# Side-chain swaps in a minibinder for a phycobilisome protein

The target is a bacterial phycobilisome protein.

Target sequence: MHTLNHKLEKSILEADGRYLGAQELSQLEHYARSYAVRLQTYQQLRDNSDKFVLQALRKLAQSYPELIQQHGQRCKYDMTEVLRYVALSILRDDEIFFKEQIMSWLDTILLAHKRTAHCVLAYRYLQEAIATVLSNDALAMTRPYFDLITQSLEAHV

Starting binder sequence: MSEEELKKLEAIMPIDPSSKKFSKKEKAYLAKKMSKEMLKALEKYKNSGSKKAMERFLYLKKIFLTP

In silico complex, binder last:
């Protein structure tokens, strides 16, 4: 995925006396060409967020019903917030924005819960729920962010 | 591109998905047209090195990020 973060955008605006290089121009072109699909993906995630999260939690409850009984509302809140950041980051085409948000969220959640294996499974089920609705192009846009979530959770063992 | 043309483009391409003015299909079509306007600004930058063209590209990008 070729992304142009907001810091690079500011540097481009401040690039007095020089032309942008081929890589910088390629990143801007990618942003412009992918915009319609990114907007559609954002809208689908936002509009179906509750459905996807509940679907994932129902599947998790099949294996861990007591976890959901005790922590279900907190799980729902956390997954809803993470999905909102995924959707916003897709719209912005800004992976650094996501990493900054997810790092703050993950530190808080992992300190409170210490349930990494259940979290990884929960986000896998969320990814599966999303796959039942999104087109292949839209789903492909979510994949790097879910990989970052899983990698971040596993790094905090 | 004039400020009035930009305002017309903004009116054609609302980011607000709750808007009842445009159907889902119409919103997708308008998003594709805005992609073309961004590419047009980038093409002008490539041909001339115009800072104004790059500023216009980044302005168009910014208004699409605001839901």
């Amino acid at each position: 995925m070729h992304t142009l973060n907001h810091k690079l955008e500011k540097s481009i605006l401040e690039a007095d006396g020089r032309y942008l290089g081929a890589q910088e121009l390629s990143q801007l072109e990618h942003y412009a060409r992918s915009y319609a699909v990114r907007l559609q993906t954002y809208q689908q995630l936002r509009d179906n967020s509750d459905k996807f999260v509940l679907q994932a939690l129902r599947k998790l409850a099949q294996s861990y019903p007591e976890l959901i009984q005790q922590h279900g509302q907190r799980c729902k809140y956390d997954m809803t917030e993470v999905l909102r950041y995924v959707a916003l980051s897709i719209l912005r085409d800004d992976e650094i924005f996501f990493k900054e948000q997810i790092m703050s969220w993950l530190d808080t959640i992992l300190l409170a819960h210490k349930r990494t294996a259940h979290c990884v499974l929960a986000y896998r089920y969320l990814q599966e729920a999303i796959a039942t609705v999104l087109s292949n192009d839209a789903l492909a846009m979510t994949r790097p962010y879910f990989d970052l979530i899983t990698q971040s959770l596993e790094a905090h063992v | 591109m004039s400020e009035e043309e930009l305002k017309k483009l903004e009116a054609i391409m609302p980011i607000d998905p709750s808007s009842k003015k445009f159907s889902k299909k119409e919103k997708a079509y308008l998003a594709k047209k805005m992609s073309k306007e961004m590419l047009k600004a980038l093409e002008k930058y490539k041909n001339s090195g115009s800072k104004k063209a790059m500023e216009r590209f980044l302005y168009l990008k910014k208004i699409f990020l605001t839901p």

All structures and outcomes here come from computed models of the interface, not from measurements.

## Y to F at position 45

Binder Y45 lies against target L20 and L25 and hydrogen-bonds to the backbone of L20. What does removing its hydroxyl do?

Result: Predicted binding is weaker, and the mutant cannot be placed reliably on the target. The hydroxyl probably anchors this part of binder helix 3 to the target's loop. The starting design remains the incumbent, the best so far.

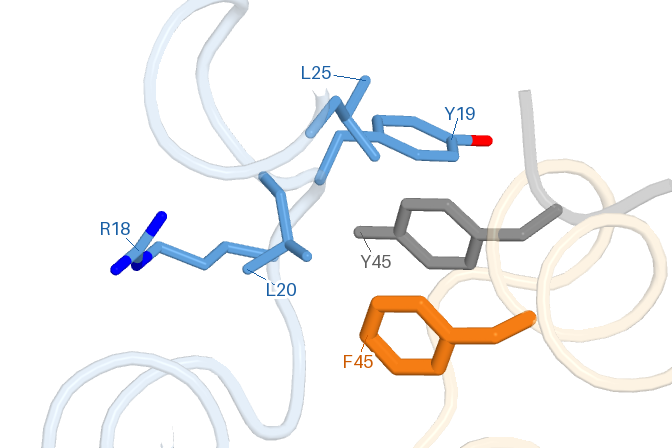
Y to F at position 45 near target R18, Y19, L20 and L25, with the old side chain gray, the new one orange and target residues blue. Throughout, dashed lines are the polar contacts of just the one model drawn; only those that persist from model to model count as bonds in the text.

## L to K at position 42

Binder L42, also in helix 3, rests on target L28 and E29. How does lysine fare there?

Result: The swap weakens predicted binding and leaves the docking uncertain. Although lysine could pair with target E29, burying its charge beside L28 likely costs more.

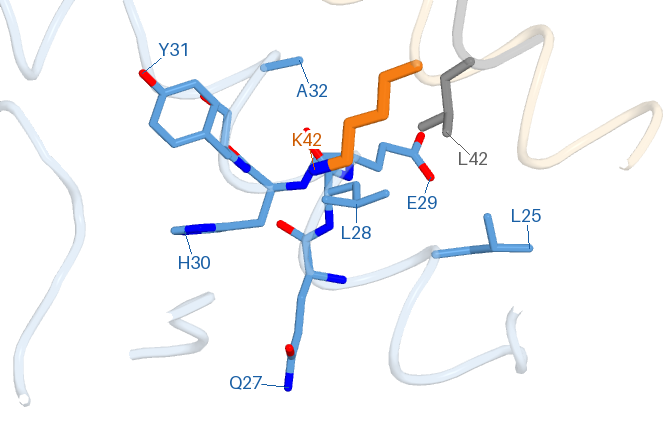
L to K at position 42, overlaid on the incumbent's pose near target L25, L28, E29 and A32.

## G to V at position 49

Binder G49 sits in a loop and only grazes target Y19. What happens when it gains a branched side chain?

Result: Predicted binding is weaker, with no dependable pose. The slight original contact does not explain this; the loop may need a backbone shape that glycine adopts more easily.

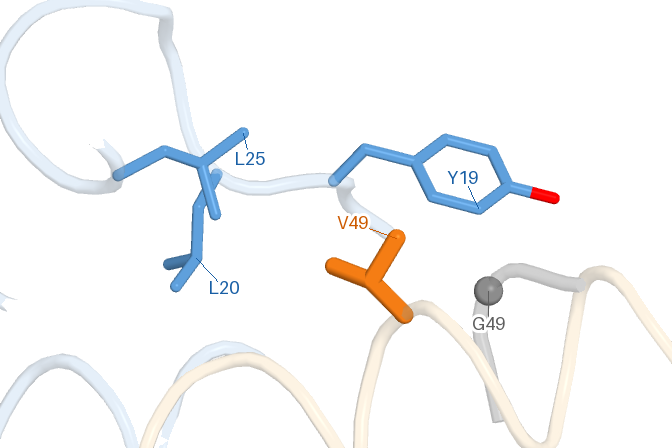
G to V at position 49, overlaid on the incumbent's pose near target Y19, L20 and L25.

## L to E at position 65

In helix 4, binder L65 leans on target L91 and R92. How does an acidic side chain compare?

Result: Predicted binding is far stronger, and this mutant becomes the incumbent. The binder shifts: its E65 touches and hydrogen-bonds to target Y31, while its P67 reaches target L91. Glutamate likely suits the site because it can accept a hydrogen bond from tyrosine, which leucine's side chain cannot.

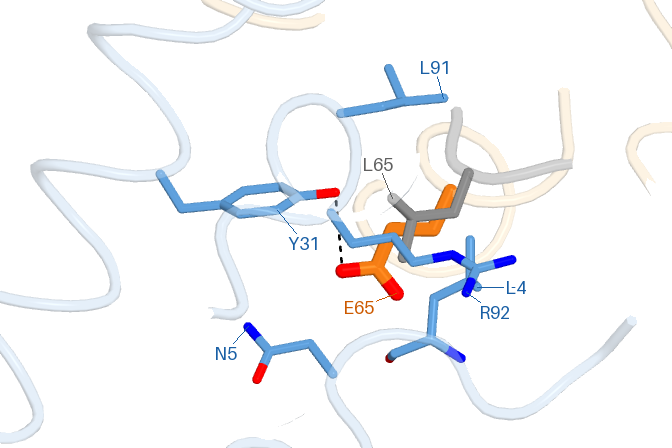
L to E at position 65, with target L4, N5, Y31, L91 and R92.

## M to V at position 13, P to S at position 14, I to G at position 15

Binder M13 and P14 end helix 1, and I15 begins the next loop. None makes lasting contact with the target. What follows from swapping all three?

Result: The mutant shows stronger predicted binding, and all three swaps are carried forward. In a shifted pose, the backbone of binder V13 hydrogen-bonds to target Y42 and R46, while binder S14 and G15 brush that arginine. Binder I12 now meets target L39 and Q43 and bonds to R46 through its own backbone, though binder P67 leaves target L91. The swaps may let this segment present its backbone to the target, but none can be credited alone.

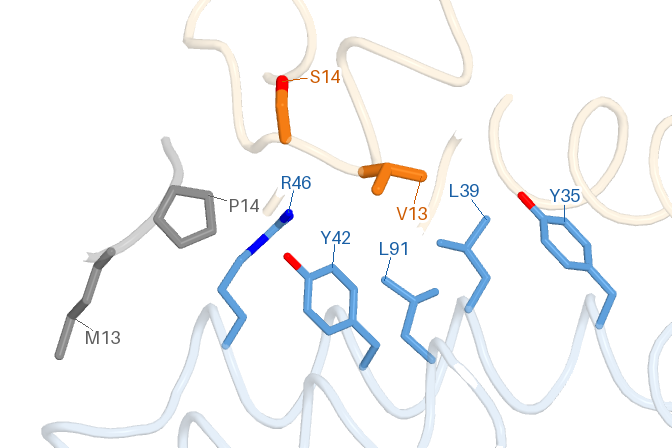
M to V at position 13 and P to S at position 14, with the old binder overlaid on the new pose near target L39, Y42 and R46.

## L to Y at position 42

Binder L42 still contacts target L28 and E29. What does a ring bearing a hydroxyl do here?

Result: Predicted binding is about the same, so the incumbent stays. Binder Y42 keeps those contacts, reaches target L25 and hydrogen-bonds to E29. However, binder K46 loses its contact with target L25 and its salt bridge to E29, so gains and losses may cancel.

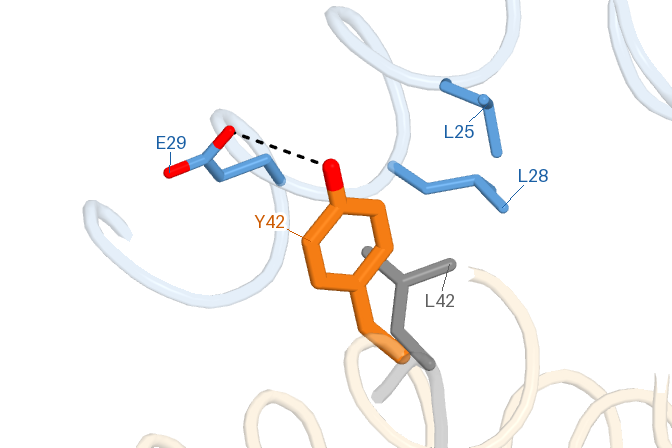
L to Y at position 42, beside target L25, L28 and E29.

## F to E at position 57

Binder F57, in helix 4, presses against target L28 and Y31. How does glutamate perform in its place?

Result: Predicted binding becomes far weaker, and no trustworthy arrangement of the complex emerges. The swap probably strips the cover from a hydrophobic patch and puts a charge where water has little access.

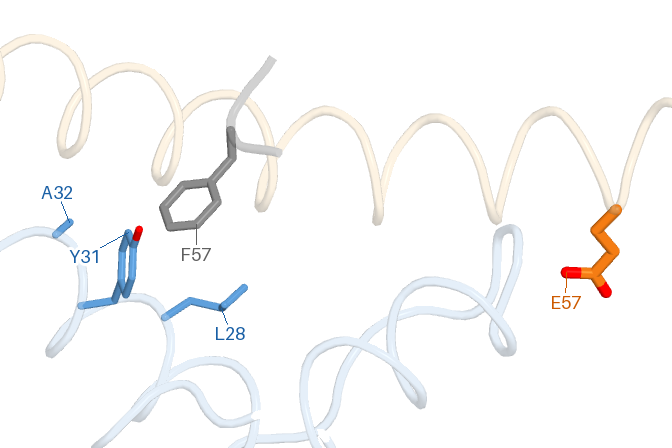
F to E at position 57, overlaid on the incumbent's pose near target L28, Y31 and A32.

## S to A at position 35

From helix 3, binder S35 hydrogen-bonds to the backbone of target A32. What is the effect of deleting its hydroxyl?

Result: There is essentially no change in predicted binding, and serine stays. Binder A35 only skims target A32 and Y35. The lost bond apparently adds little, perhaps because water is an equally good partner.

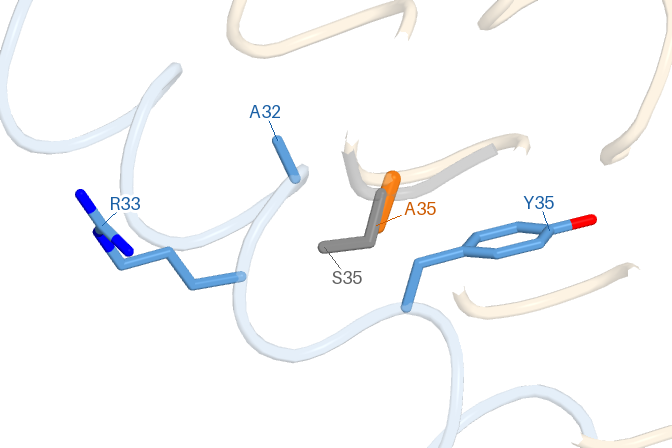
S to A at position 35, beside target A32, R33 and Y35.

## L to R at position 39

Binder L39, in helix 3, sits against target A32 and R33. How does arginine compare?

Result: Predicted binding holds roughly level, and the swap is not kept. Binder R39 still touches target A32 but brings a like charge near R33, and binder Y45 loses a hydrogen bond that the incumbent makes to the backbone of target R18. Surrounding water may soften the repulsion.

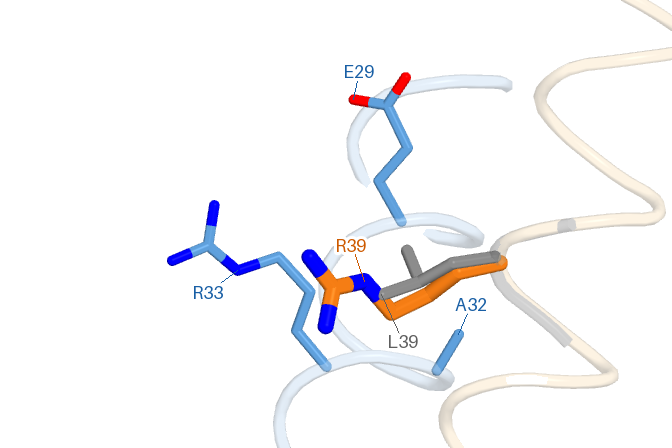
L to R at position 39, beside target E29, A32 and R33.

## L to R at position 39, F to W at position 57, F to Y at position 64

Binder L39 touches target A32 and R33, binder F57 touches target L28 and Y31, and binder F64, in helix 4, touches target Y31, Y35 and L91. What do three larger side chains do?

Result: Together they make predicted binding far weaker. Binder R39 and W57 keep their predecessors' partners, but Y64 makes no stable contact. Also gone are the bond from binder Y45 to target R18 and a salt bridge from binder K51 to target D16. Since the arginine was neutral alone, one or both enlarged rings may fit poorly, though neither is tested separately.

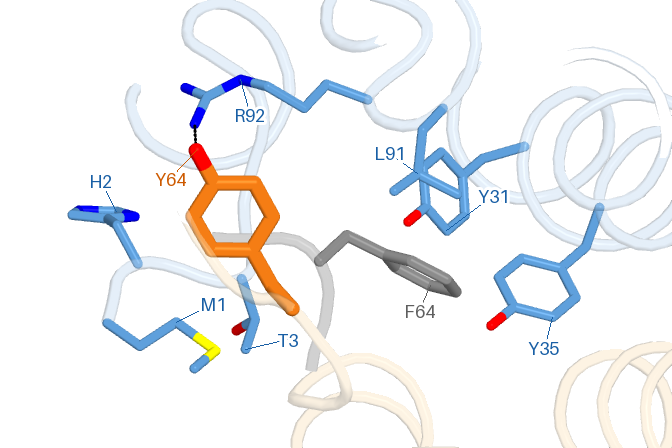
F to Y at position 64, with target Y31, Y35, L91 and R92 among the residues drawn.

## L to F at position 42, Y to F at position 45, K to L at position 61

Binder L42 contacts target L28 and E29. Binder Y45 nestles among target Y19, L20 and L25, bonding to the backbones of R18 and L20. Binder K61, in helix 4, lies on target Y31 and forms a salt bridge with E9. How does a more hydrophobic trio fare?

Result: Predicted binding is much weaker. Binder F42 adds target L25, but binder F45 retains only a nonpolar contact with target L20. Binder L61 meets target L4 and Y31, without the salt bridge. Binder I12, K46 and M54 lose their links to target L39, E29 and L28, respectively. Lost polar anchors are a plausible cause, consistent with the earlier single swap at position 45.

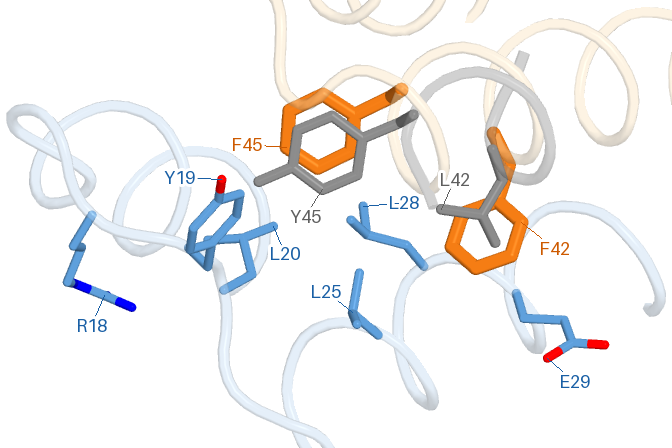
Y to F at position 45 and L to F at position 42, with target R18, Y19, L20, L25, L28 and E29.

## F to A at position 64

The ring of binder F64 contacts target Y31, Y35 and L91. What happens when only a methyl group remains?

Result: Predicted binding is stronger, making this mutant the incumbent. Binder A64 rests on target Y35 and hydrogen-bonds to it through its own backbone. The smaller side chain may let the end of helix 4 settle more comfortably against that tyrosine.

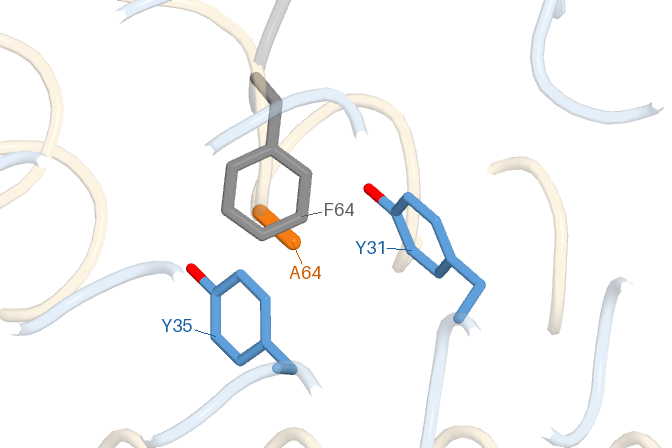
F to A at position 64, with the old binder overlaid on the new pose near target Y31 and Y35.

## L to W at position 42

Binder L42 again lies on target L28 and E29. What does the largest side chain do there?

Result: The swap leaves predicted binding about unchanged, and leucine stays. Binder W42 covers target L25, L28 and E29 and hydrogen-bonds to the backbone of L25. As with tyrosine, binder K46 loses its hold on target L25 and E29, which probably offsets the gain.

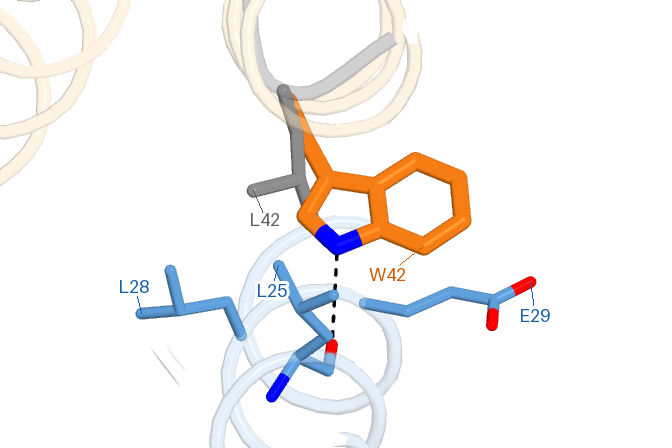
L to W at position 42, beside target L25, L28 and E29.

## V to I at position 13

Binder V13 uses its backbone to hydrogen-bond to target Y42 and R46. What does one more carbon do?

Result: Predicted binding is much the same, so valine is retained. Binder I13 makes the same bonds, likely because these similar side chains support the same backbone shape.

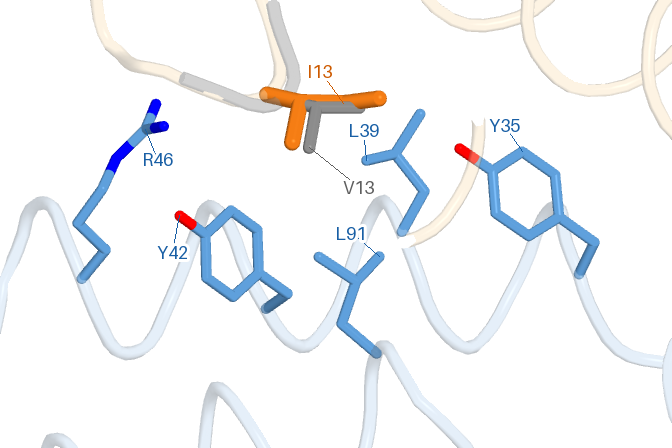
V to I at position 13, near target L39, Y42 and R46.

## S to K at position 14

Binder S14 makes only glancing contact with target R46. How does a positive charge fare here?

Result: No clear difference appears in predicted binding, and the incumbent stands. Binder K14 also just brushes target R46, so its charge can probably stay in water. Elsewhere, binder E65 gains a hydrogen bond to target N5 without evident benefit.

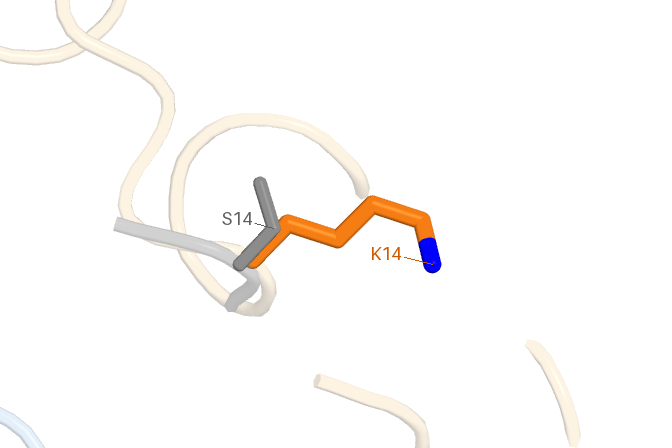
S to K at position 14, with no target residue close enough to be drawn.

## S to P at position 35, L to F at position 42, K to L at position 61

Binder S35 bonds to the backbone of target A32, binder L42 meets target L28 and E29, and binder K61 rests on target Y31. What do these swaps do together?

Result: Predicted binding is far weaker, and the mutant has no convincing placement. Proline may distort helix 3, but the other two swaps also appeared together in an earlier mutant that fared badly, so the cause is unresolved.

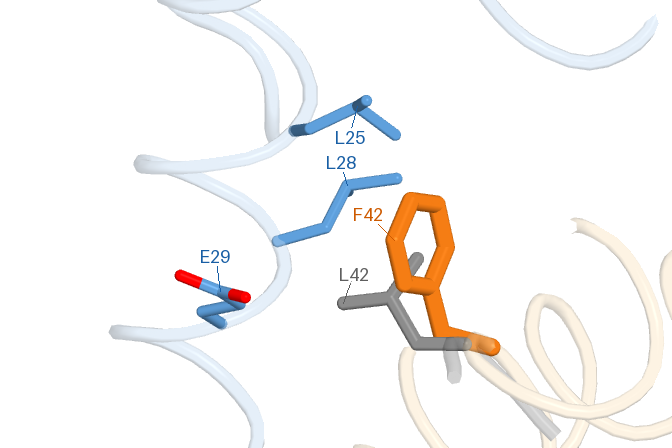
L to F at position 42, overlaid on the incumbent's pose near target L25, L28 and E29.

## What this target wants from a binder

Best-ranked sequence: MSEEELKKLEAIVSGDPSSKKFSKKEKAYLAKKMSKEMLKALEKYKNSGSKKAMERFLYLKKIAETP

This binder carries V13, S14, G15, A64 and E65. Its interface is modelled with confidence, and its predicted binding is far stronger than that of the starting design.

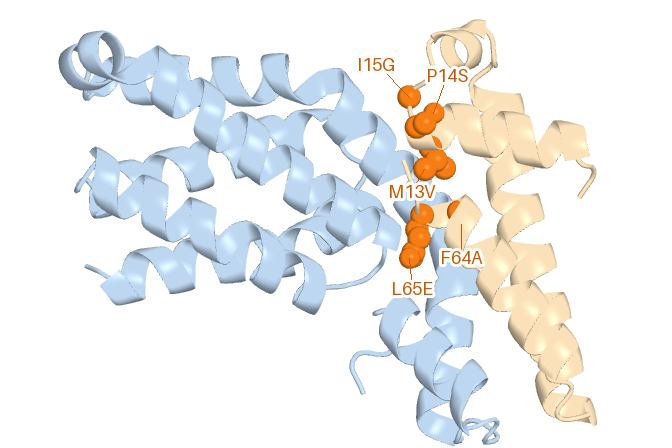
The final complex, with the target pale blue, the binder pale orange and side chains that differ from the start as orange spheres.

The predictions favor a hydrophobic center, with binder M38, L42, M54 and F57 covering target L20, L28, Y31, A32 and Y35. Binder position 42 accepts tyrosine or tryptophan without gain, and phenylalanine is the best-supported choice at position 57.

Around that center, they favor specific polar anchors: binder Y45 for the backbone of target L20, and binder E65 for target Y31. They also favor backbone hydrogen bonds, seen with a small residue at binder position 64 facing target Y35, and with the binder's V13, S14 and G15 segment facing target Y42 and R46. Single swaps to isoleucine at binder position 13, lysine at 14, alanine at 35 or arginine at 39 make little difference.

The predictions disfavor lysine at binder position 42, glutamate at 57, loss of the hydroxyl at 45 and valine in place of the loop glycine at 49. Proline at 35, phenylalanine at 42, leucine at 61 and larger rings at 57 and 64 call for caution, although the evidence against them comes only from combined swaps.